# Mutating a nanobody against HisH

The target was the imidazole glycerol phosphate synthase subunit HisH from Gammaproteobacteria.

Target sequence: MVPHKQRWIRCRERELFDLIKACTQPVLGICLGMQLLGRRSEESNGVDLLGIIDEDVPKMTDFGLPLPHMGWNRVYPQAGNRLFQGIEDGAYFYFVHSYAMPVNPWTIAQCNYGEPFTAAVHKDNFYGVQFHPERSGAAGAKLLKNFLEM

Starting nanobody (numbered sequentially, not by an antibody scheme): QVQLVESGGGLVQAGGSLRLSCAASRRAGDLKTMAWFRQAPGKEREFVAKIRLDDDYTTYGDSVKGRFTISRDKGKNTVYLQMDSLKPEDTAVYYCAATYIVLYYNSADLYVYWGQGTQVTVSS

The predicted pose of the binder on its target:
């Protein structure tokens, strides 16, 4: 299944971006919601995103692996990260995506699919996960519980 | 982009010592983990040592514990591998690697930046 393209916000929707950026409570972006935290996405012909994370979201490199990256894969979190507390290293989460944020200074978890990419990101009150915790069984449920208890 | 440059390799007799260096480019300020891997001909790349750059916590592969020491210079984005009591089995190309998170796993495929490698040869 090909991931649905996110509808891009036009100029008059800039006020919504400003309101999101002004939010001070914890925010979790899931899949496309994580990518929205980035600077620009190749999926939408380079349309500017929220820019909370100063990193682009390019199409994943073809290493002879099928795109989209679809299925269960291991996630390797930053040691001591609160979002992954109580989740074993290398726990499996469900992915379905063709674009990914490269590993960068705000990365809090990595996954490998031909090369490492950002599975989770955190800056200030904004969190993002590339996988679908709602489709990831007990590990996904634990992650969502950890987020809600922040 | 972060660039990693290894140096200090060479030929040494068994029982001897070498010190490897890995200099990270000045654009490397947010790296969290730096590590050494090695690869002997016909073998898979093997984890040697890693250091957490926030608190200098170190981890070693079983085959080098007690003989190798990883350290770093906080002011220069440089890590070192002091290799003592060298054995012929330590002969390999040694690679410096780095990433932006602190990893529990020692798998090479989790590292984002790699140097070109430096040859270490231990003769009998």
């Amino acid at each position: 299944m090909v991931p649905h393209k996110q509808r891009w916000i036009r100029c008059r929707e800039r006020e919504l971006f400003d309101l999101i950026k002004a939010c001070t409570q914890p925010v979790l972006g899931i899949c496309l919601g994580m990518q929205l935290l980035g600077r620009r996405s190749e999926e939408s012909n380079g349309v500017d995103l929220l820019g909370i994370i100063d990193e682009d979201v390019p199409k994943m490199t073809d290493f002879g692996l099928p795109l989209p990256h679809m299925g269960w894969n291991r996630v390797y979190p930053q040691a001591g990260n609160r979002l992954f507390q109580g989740i074993e290293d290398g726990a499996y989460f469900y992915f379905v995506h063709s674009y990914a944020m490269p590993v960068n200074p705000w990365t809090i978890a990595q996954c490998n699919y031909g090369e490492p990419f950002t599975a989770a990101v955190h800056k200030d009150n904004f969190y993002g996960v590339q996988f679908h915790p709602e489709r990831s069984g007990a590990a996904g449920a634990k992650l969502l519980k950890n987020f809600l208890e922040m | 982009q972060v660039q990693l440059v290894e140096s200090g390799g060479g030929l040494v007799q068994a029982g001897g010592s070498l010190r490897l260096s890995c200099a990270a480019s000045r654009r490397a300020g947010d790296l969290k983990t730096m590590a050494w891997f090695r690869q002997a001909p016909g073998k898979e790349r093997e984890f040697v040592a890693k250091i957490r750059l926030d608190d200098d916590y170190t981890t070693y592969g079983d085959s080098v514990k007690g003989r190798f020491t990883i350290s770093r210079d906080k002011g220069k984005n440089t890590v070192y591998l002091q290799m003592d009591s060298l054995k012929p089995e330590d002969t390999a190309v040694y690679y410096c690697a780095a990433t932006y998170i602190v990893l529990y796993y020692n798998s090479a495929d989790l590292y984002v930046y790699w140097g070109q490698g430096t040859q270490v040869t231990v003769s009998s």

All structures and binding effects described here were computed, and none were measured.

## The body of CDR3

Round 1 tried L103E on the nanobody, replacing a leucine that had no consistent contact with the target. The mutation was expected to hurt badly, and the variant could not be placed reliably on HisH. The contacts did not explain this, though a charge may have disturbed the loop.

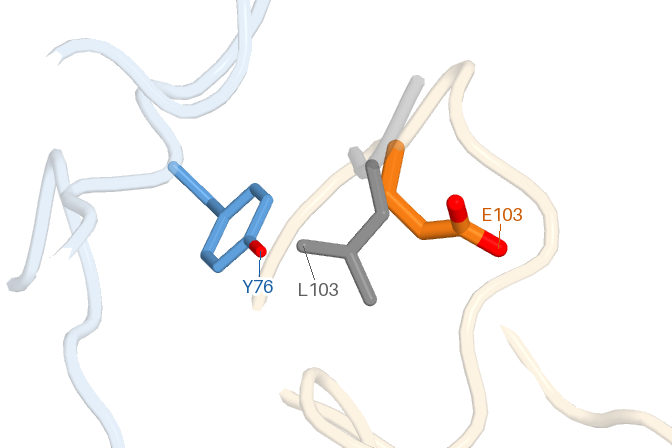
L103E near target Tyr76, with the old side chain in gray, the new one in orange and the target in blue. Here and below, any dashes link polar atoms that lie close in one sampled model; the text follows the consensus of the predictions, so the two can differ.

Round 2 returned to the starting design and paired Y105F with D109N. Tyr105 had rested against target Tyr76 and Asp89 and hydrogen-bonded to the Asp89 backbone, while the backbone of Asp109 bonded to target Asn112. Together they were expected to hurt severely, and no dependable binding mode emerged. Losing the tyrosine hydroxyl was a plausible cause, but its effect could not be separated from that of D109N.

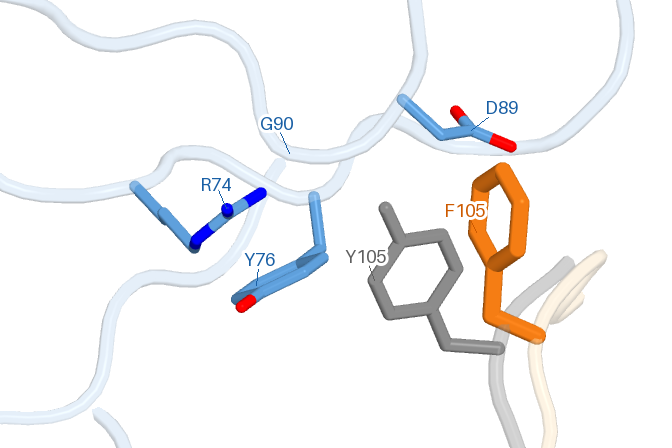
Y105F, overlaid on the earlier pose, with target Arg74, Tyr76, Asp89 and Gly90.

In round 3, Y100L replaced a ring that lay across target Val103, Asn104 and Pro105. This was expected to hurt a great deal. Leucine reached the first two but missed Pro105, and nanobody Val102 lost its backbone hydrogen bond to target Gln78. The broad ring probably both covered this target loop and steadied its own neighbors.

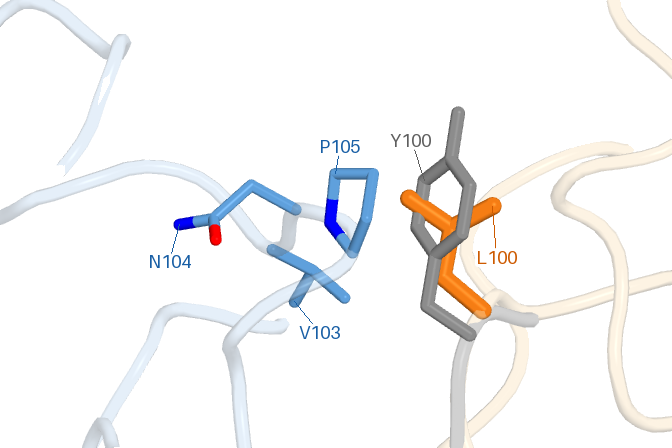
Y100L beside target Val103, Asn104 and Pro105.

Round 4 combined I101D and Y104E. Ile101 had nestled among target Gln78, Thr107, Ile108 and Gln110, and Tyr104 had touched target Ala79 and Asp89. The pair was expected to hurt heavily, leaving no credible model of the complex. Burying a carboxylate at 101 or placing one beside Asp89 could each have been costly.

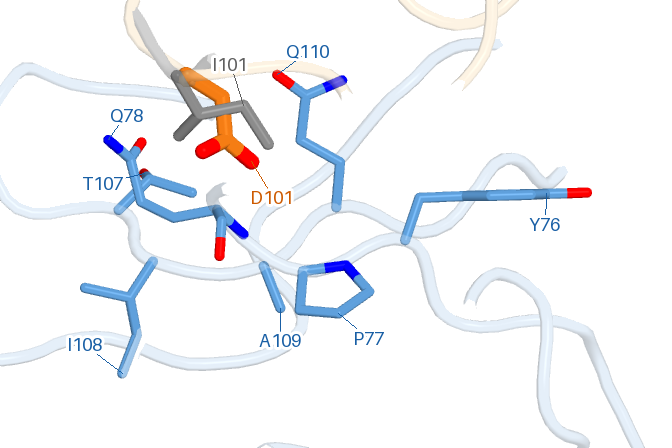
I101D, overlaid on the earlier pose, among target residues including Gln78, Thr107, Ile108 and Gln110.

T99I, in round 5, changed a threonine that hydrogen-bonded to target Gln110. It was expected to hurt sharply, and the nanobody's position became uncertain. Isoleucine is branched like threonine but lacks the hydroxyl, which suggested that the polar contact mattered.

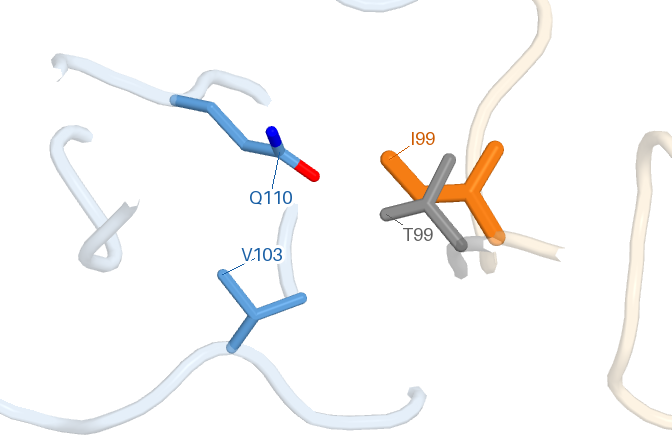
T99I with target Val103 and Gln110.

Round 6 brought V102K and Y104L. Val102 had touched target Gln78 and Ala79, hydrogen-bonding to both through its backbone, and Tyr104 had leaned on target Ala79 and Asp89. The combination was expected to make little difference and was not kept. Lys102 still touched both partners and held the backbone-to-backbone bond with Ala79, though not the bond to Gln78, while Leu104 touched only Ala79. A main-chain bond needs no particular side chain, which may explain the tolerance at 102.

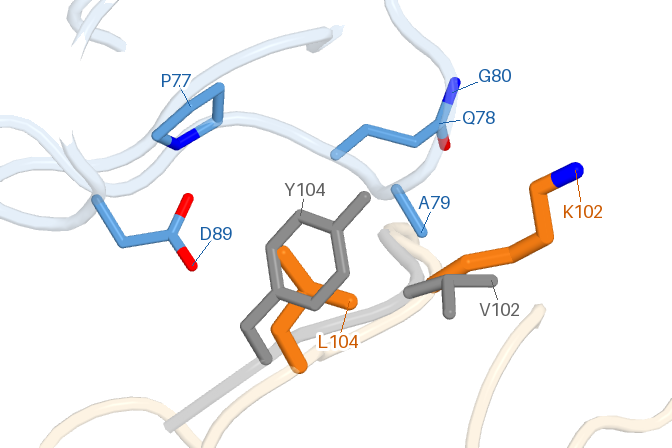
V102K and Y104L alongside target Pro77, Gln78, Ala79, Gly80 and Asp89.

## Around target Tyr76 and Asp89

Round 7 tested L110F. Nanobody Leu110 had sat against target Tyr76, with its backbone hydrogen-bonded to target Gln110. The swap was expected to hurt greatly, and it gave no trustworthy placement. Perhaps the rigid ring could not fit while the backbone stayed within bonding distance.

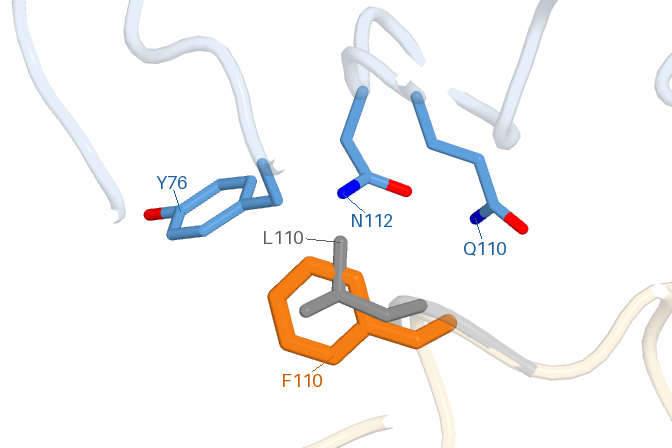
L110F with target Tyr76, Gln110 and Asn112.

Round 8 replaced the same leucine, next to target Tyr76, through L110Y. This too was expected to hurt badly, again without a well-defined complex. Two aromatic residues faring alike pointed to a limit on size or shape that a hydroxyl could not relieve.

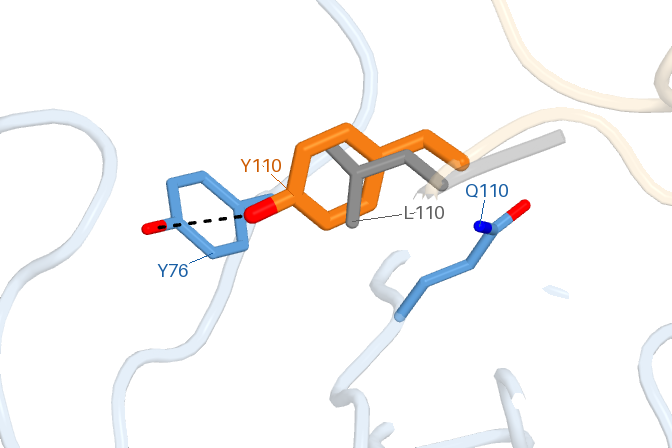
L110Y with target Tyr76 and Gln110.

Round 9 joined Y104N to D109F. Tyr104 had contacted target Ala79 and Asp89, whereas Asp109 offered only its backbone bond to target Asn112. The pair was expected to help, and this variant became the best design so far. The nanobody's new Asn104 touched Asp89 and hydrogen-bonded to it. Phe109 kept the backbone bond and added packing against target Tyr76 and Asn112. Either the extra aromatic surface or the new polar contact could have supplied the gain, since neither mutation was tried alone.

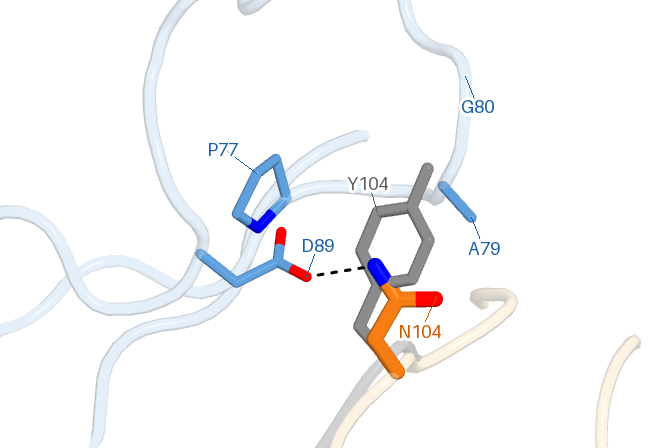
Y104N near target Pro77, Ala79, Gly80 and Asp89.

On that background, round 10 introduced I101L, where the isoleucine had been touching target Gln78, Thr107 and Gln110. It was expected neither to help nor to hurt, so isoleucine stayed. Leucine kept Gln78 and Thr107 and traded Gln110 for target Ala109. The site apparently accepted a differently branched hydrophobic side chain of the same size.

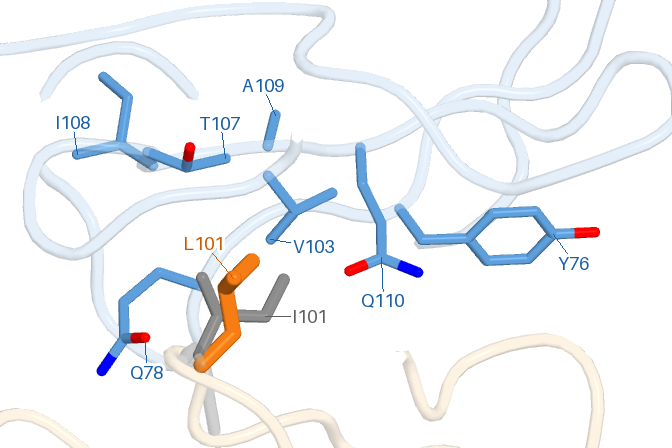
I101L among target residues including Gln78, Thr107, Ala109 and Gln110.

Round 11 made Y105R, at a tyrosine then resting on target Tyr76 and Asp89. The mutation was expected to help substantially and was carried forward. Arg105 still lay against Tyr76, and it formed both a salt bridge with Asp89 and a hydrogen bond to that residue's backbone. Nanobody Asn104 gave up its own bond to Asp89, bonded to the backbone of target Pro77 and touched target Ala79. Arginine probably suited the site because its long stem preserved packing while its tip paired with the acid, apparently outweighing the nearby positive charge of target Arg74.

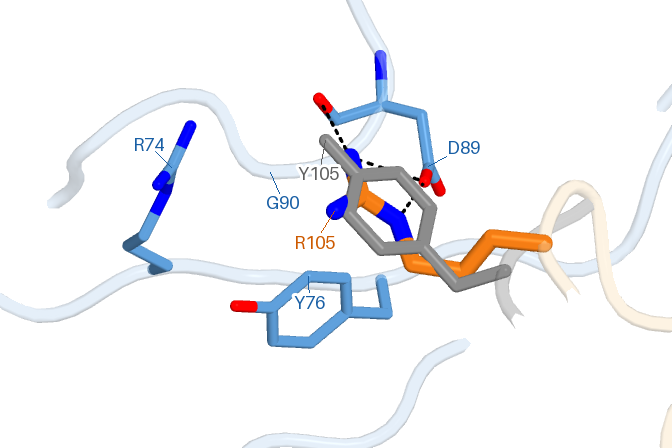
Y105R with target Arg74, Tyr76, Asp89 and Gly90.

## Along the target's Gln78 and Val103 loops

Round 12 applied L103A to the best design so far, in which Leu103 only grazed target Ala79. Shortening it was expected to hurt severely. Alanine just brushed target Pro77, and the neighboring nanobody residues lost contacts: Ile101 with target Gln78, Val102 its packing on Ala79, and Asn104 its bond to the Pro77 backbone. Leucine therefore seemed to support the loop's shape.

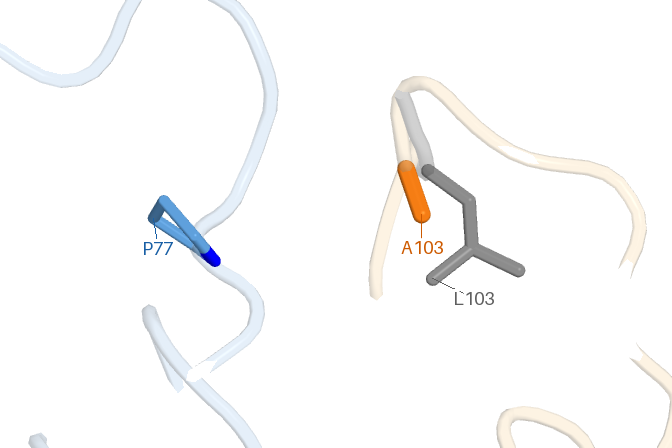
L103A beside target Pro77.

In round 13, L103M replaced that same leucine at the edge of target Ala79. It was expected to hurt, though less than alanine. Methionine found no lasting target contact. Nanobody Val102 stopped packing against Ala79, and nanobody Asn104 lost both its Pro77 bond and its contact with target Asp89. Taken with glutamate and alanine, this suggested that hydrophobic bulk did part of the job and leucine's branched shape did the rest.

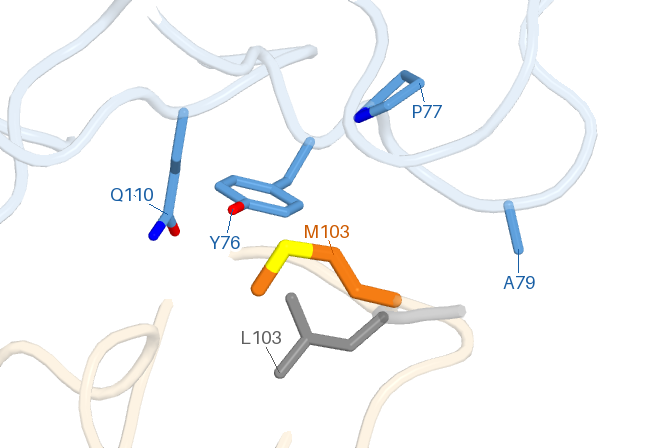
L103M with target Tyr76, Pro77, Ala79 and Gln110.

Round 14 combined Y100A and Y111A. Tyr100 had covered target Val103, Asn104 and Pro105, while Tyr111 made only glancing contact with target Pro116. Removing both rings was expected to hurt heavily, and no reliable bound arrangement remained. That fitted the earlier result for Y100L, although Tyr111 may also have mattered.

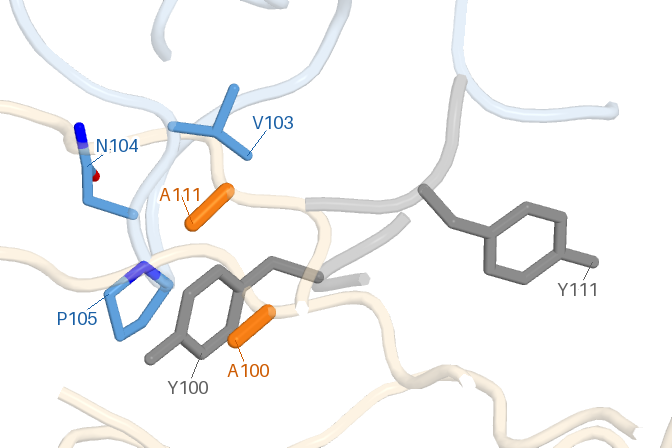
Y100A and Y111A, overlaid on the earlier pose, with target Val103, Asn104 and Pro105.

Round 15 tried I101N, with the isoleucine then surrounded by target Gln78, Thr107, Ile108 and Gln110. This was expected to hurt a great deal. Asparagine made a hydrogen bond to the Thr107 backbone but lost all that packing. Since leucine had been tolerated, the likely requirement was nonpolar bulk, which a polar bond could not replace.

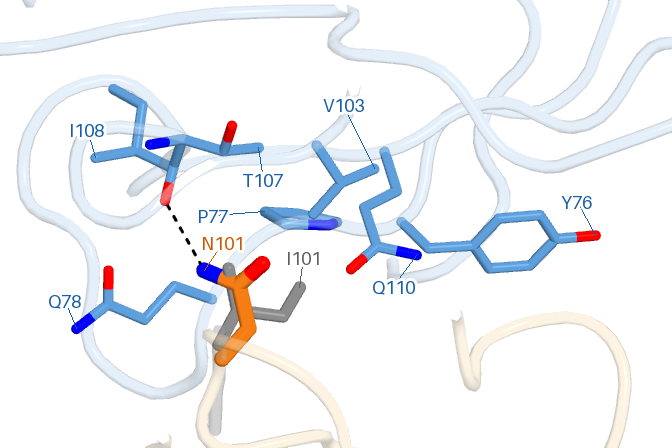
I101N among target residues including Gln78, Thr107, Ile108 and Gln110.

V112P, in round 16, altered a valine lying against target Val103 and Pro116. Proline was expected to help, and it was kept. It touched the same residues, but in CDR1, nanobody Arg27 gained a salt bridge with target Glu55, a hydrogen bond to the backbone of target Asp54 and packing against target Pro105. Nanobody Asn104 lost its bond to target Pro77. Proline's restricted backbone may have adjusted how the nanobody sat, though the local contacts alone did not explain the gain.

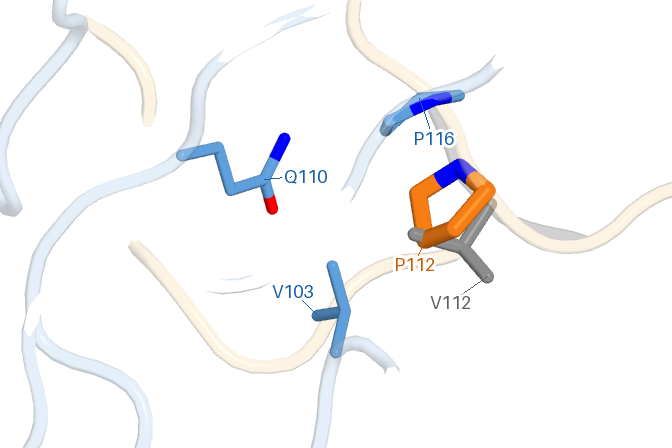
V112P with target Val103, Gln110 and Pro116.

## The whole interface

The best design overall carried Y104N, Y105R, D109F and V112P, and was predicted to bind far better than the starting nanobody.

Final sequence: QVQLVESGGGLVQAGGSLRLSCAASRRAGDLKTMAWFRQAPGKEREFVAKIRLDDDYTTYGDSVKGRFTISRDKGKNTVYLQMDSLKPEDTAVYYCAATYIVLNRNSAFLYPYWGQGTQVTVSS

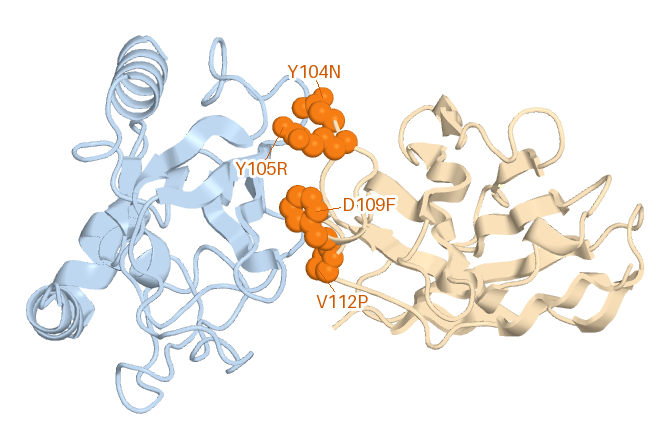
The final complex, with HisH in pale blue, the nanobody in pale orange and the side chains changed from the start as orange spheres.

The predictions favored an interface carried mainly by CDR3. On the nanobody, that meant threonine at 99 to bond with target Gln110, tyrosine at 100 to cover target Val103 through Pro105, and isoleucine or leucine at 101. Leucine was preferred at 110, against target Tyr76, and at 103, despite scarcely meeting the target there. Positions 102 and 104 appeared more forgiving.

The modelled gains came from arginine at 105 facing target Asp89, from asparagine at 104 together with phenylalanine at 109, and from proline at 112, which was accompanied by new CDR1 contacts. The predictions argued against removing the hydroxyl at 99, shrinking the ring at 100, putting polar residues at 101, placing aromatics at 110, or treating Leu103 as dispensable because it made so little contact.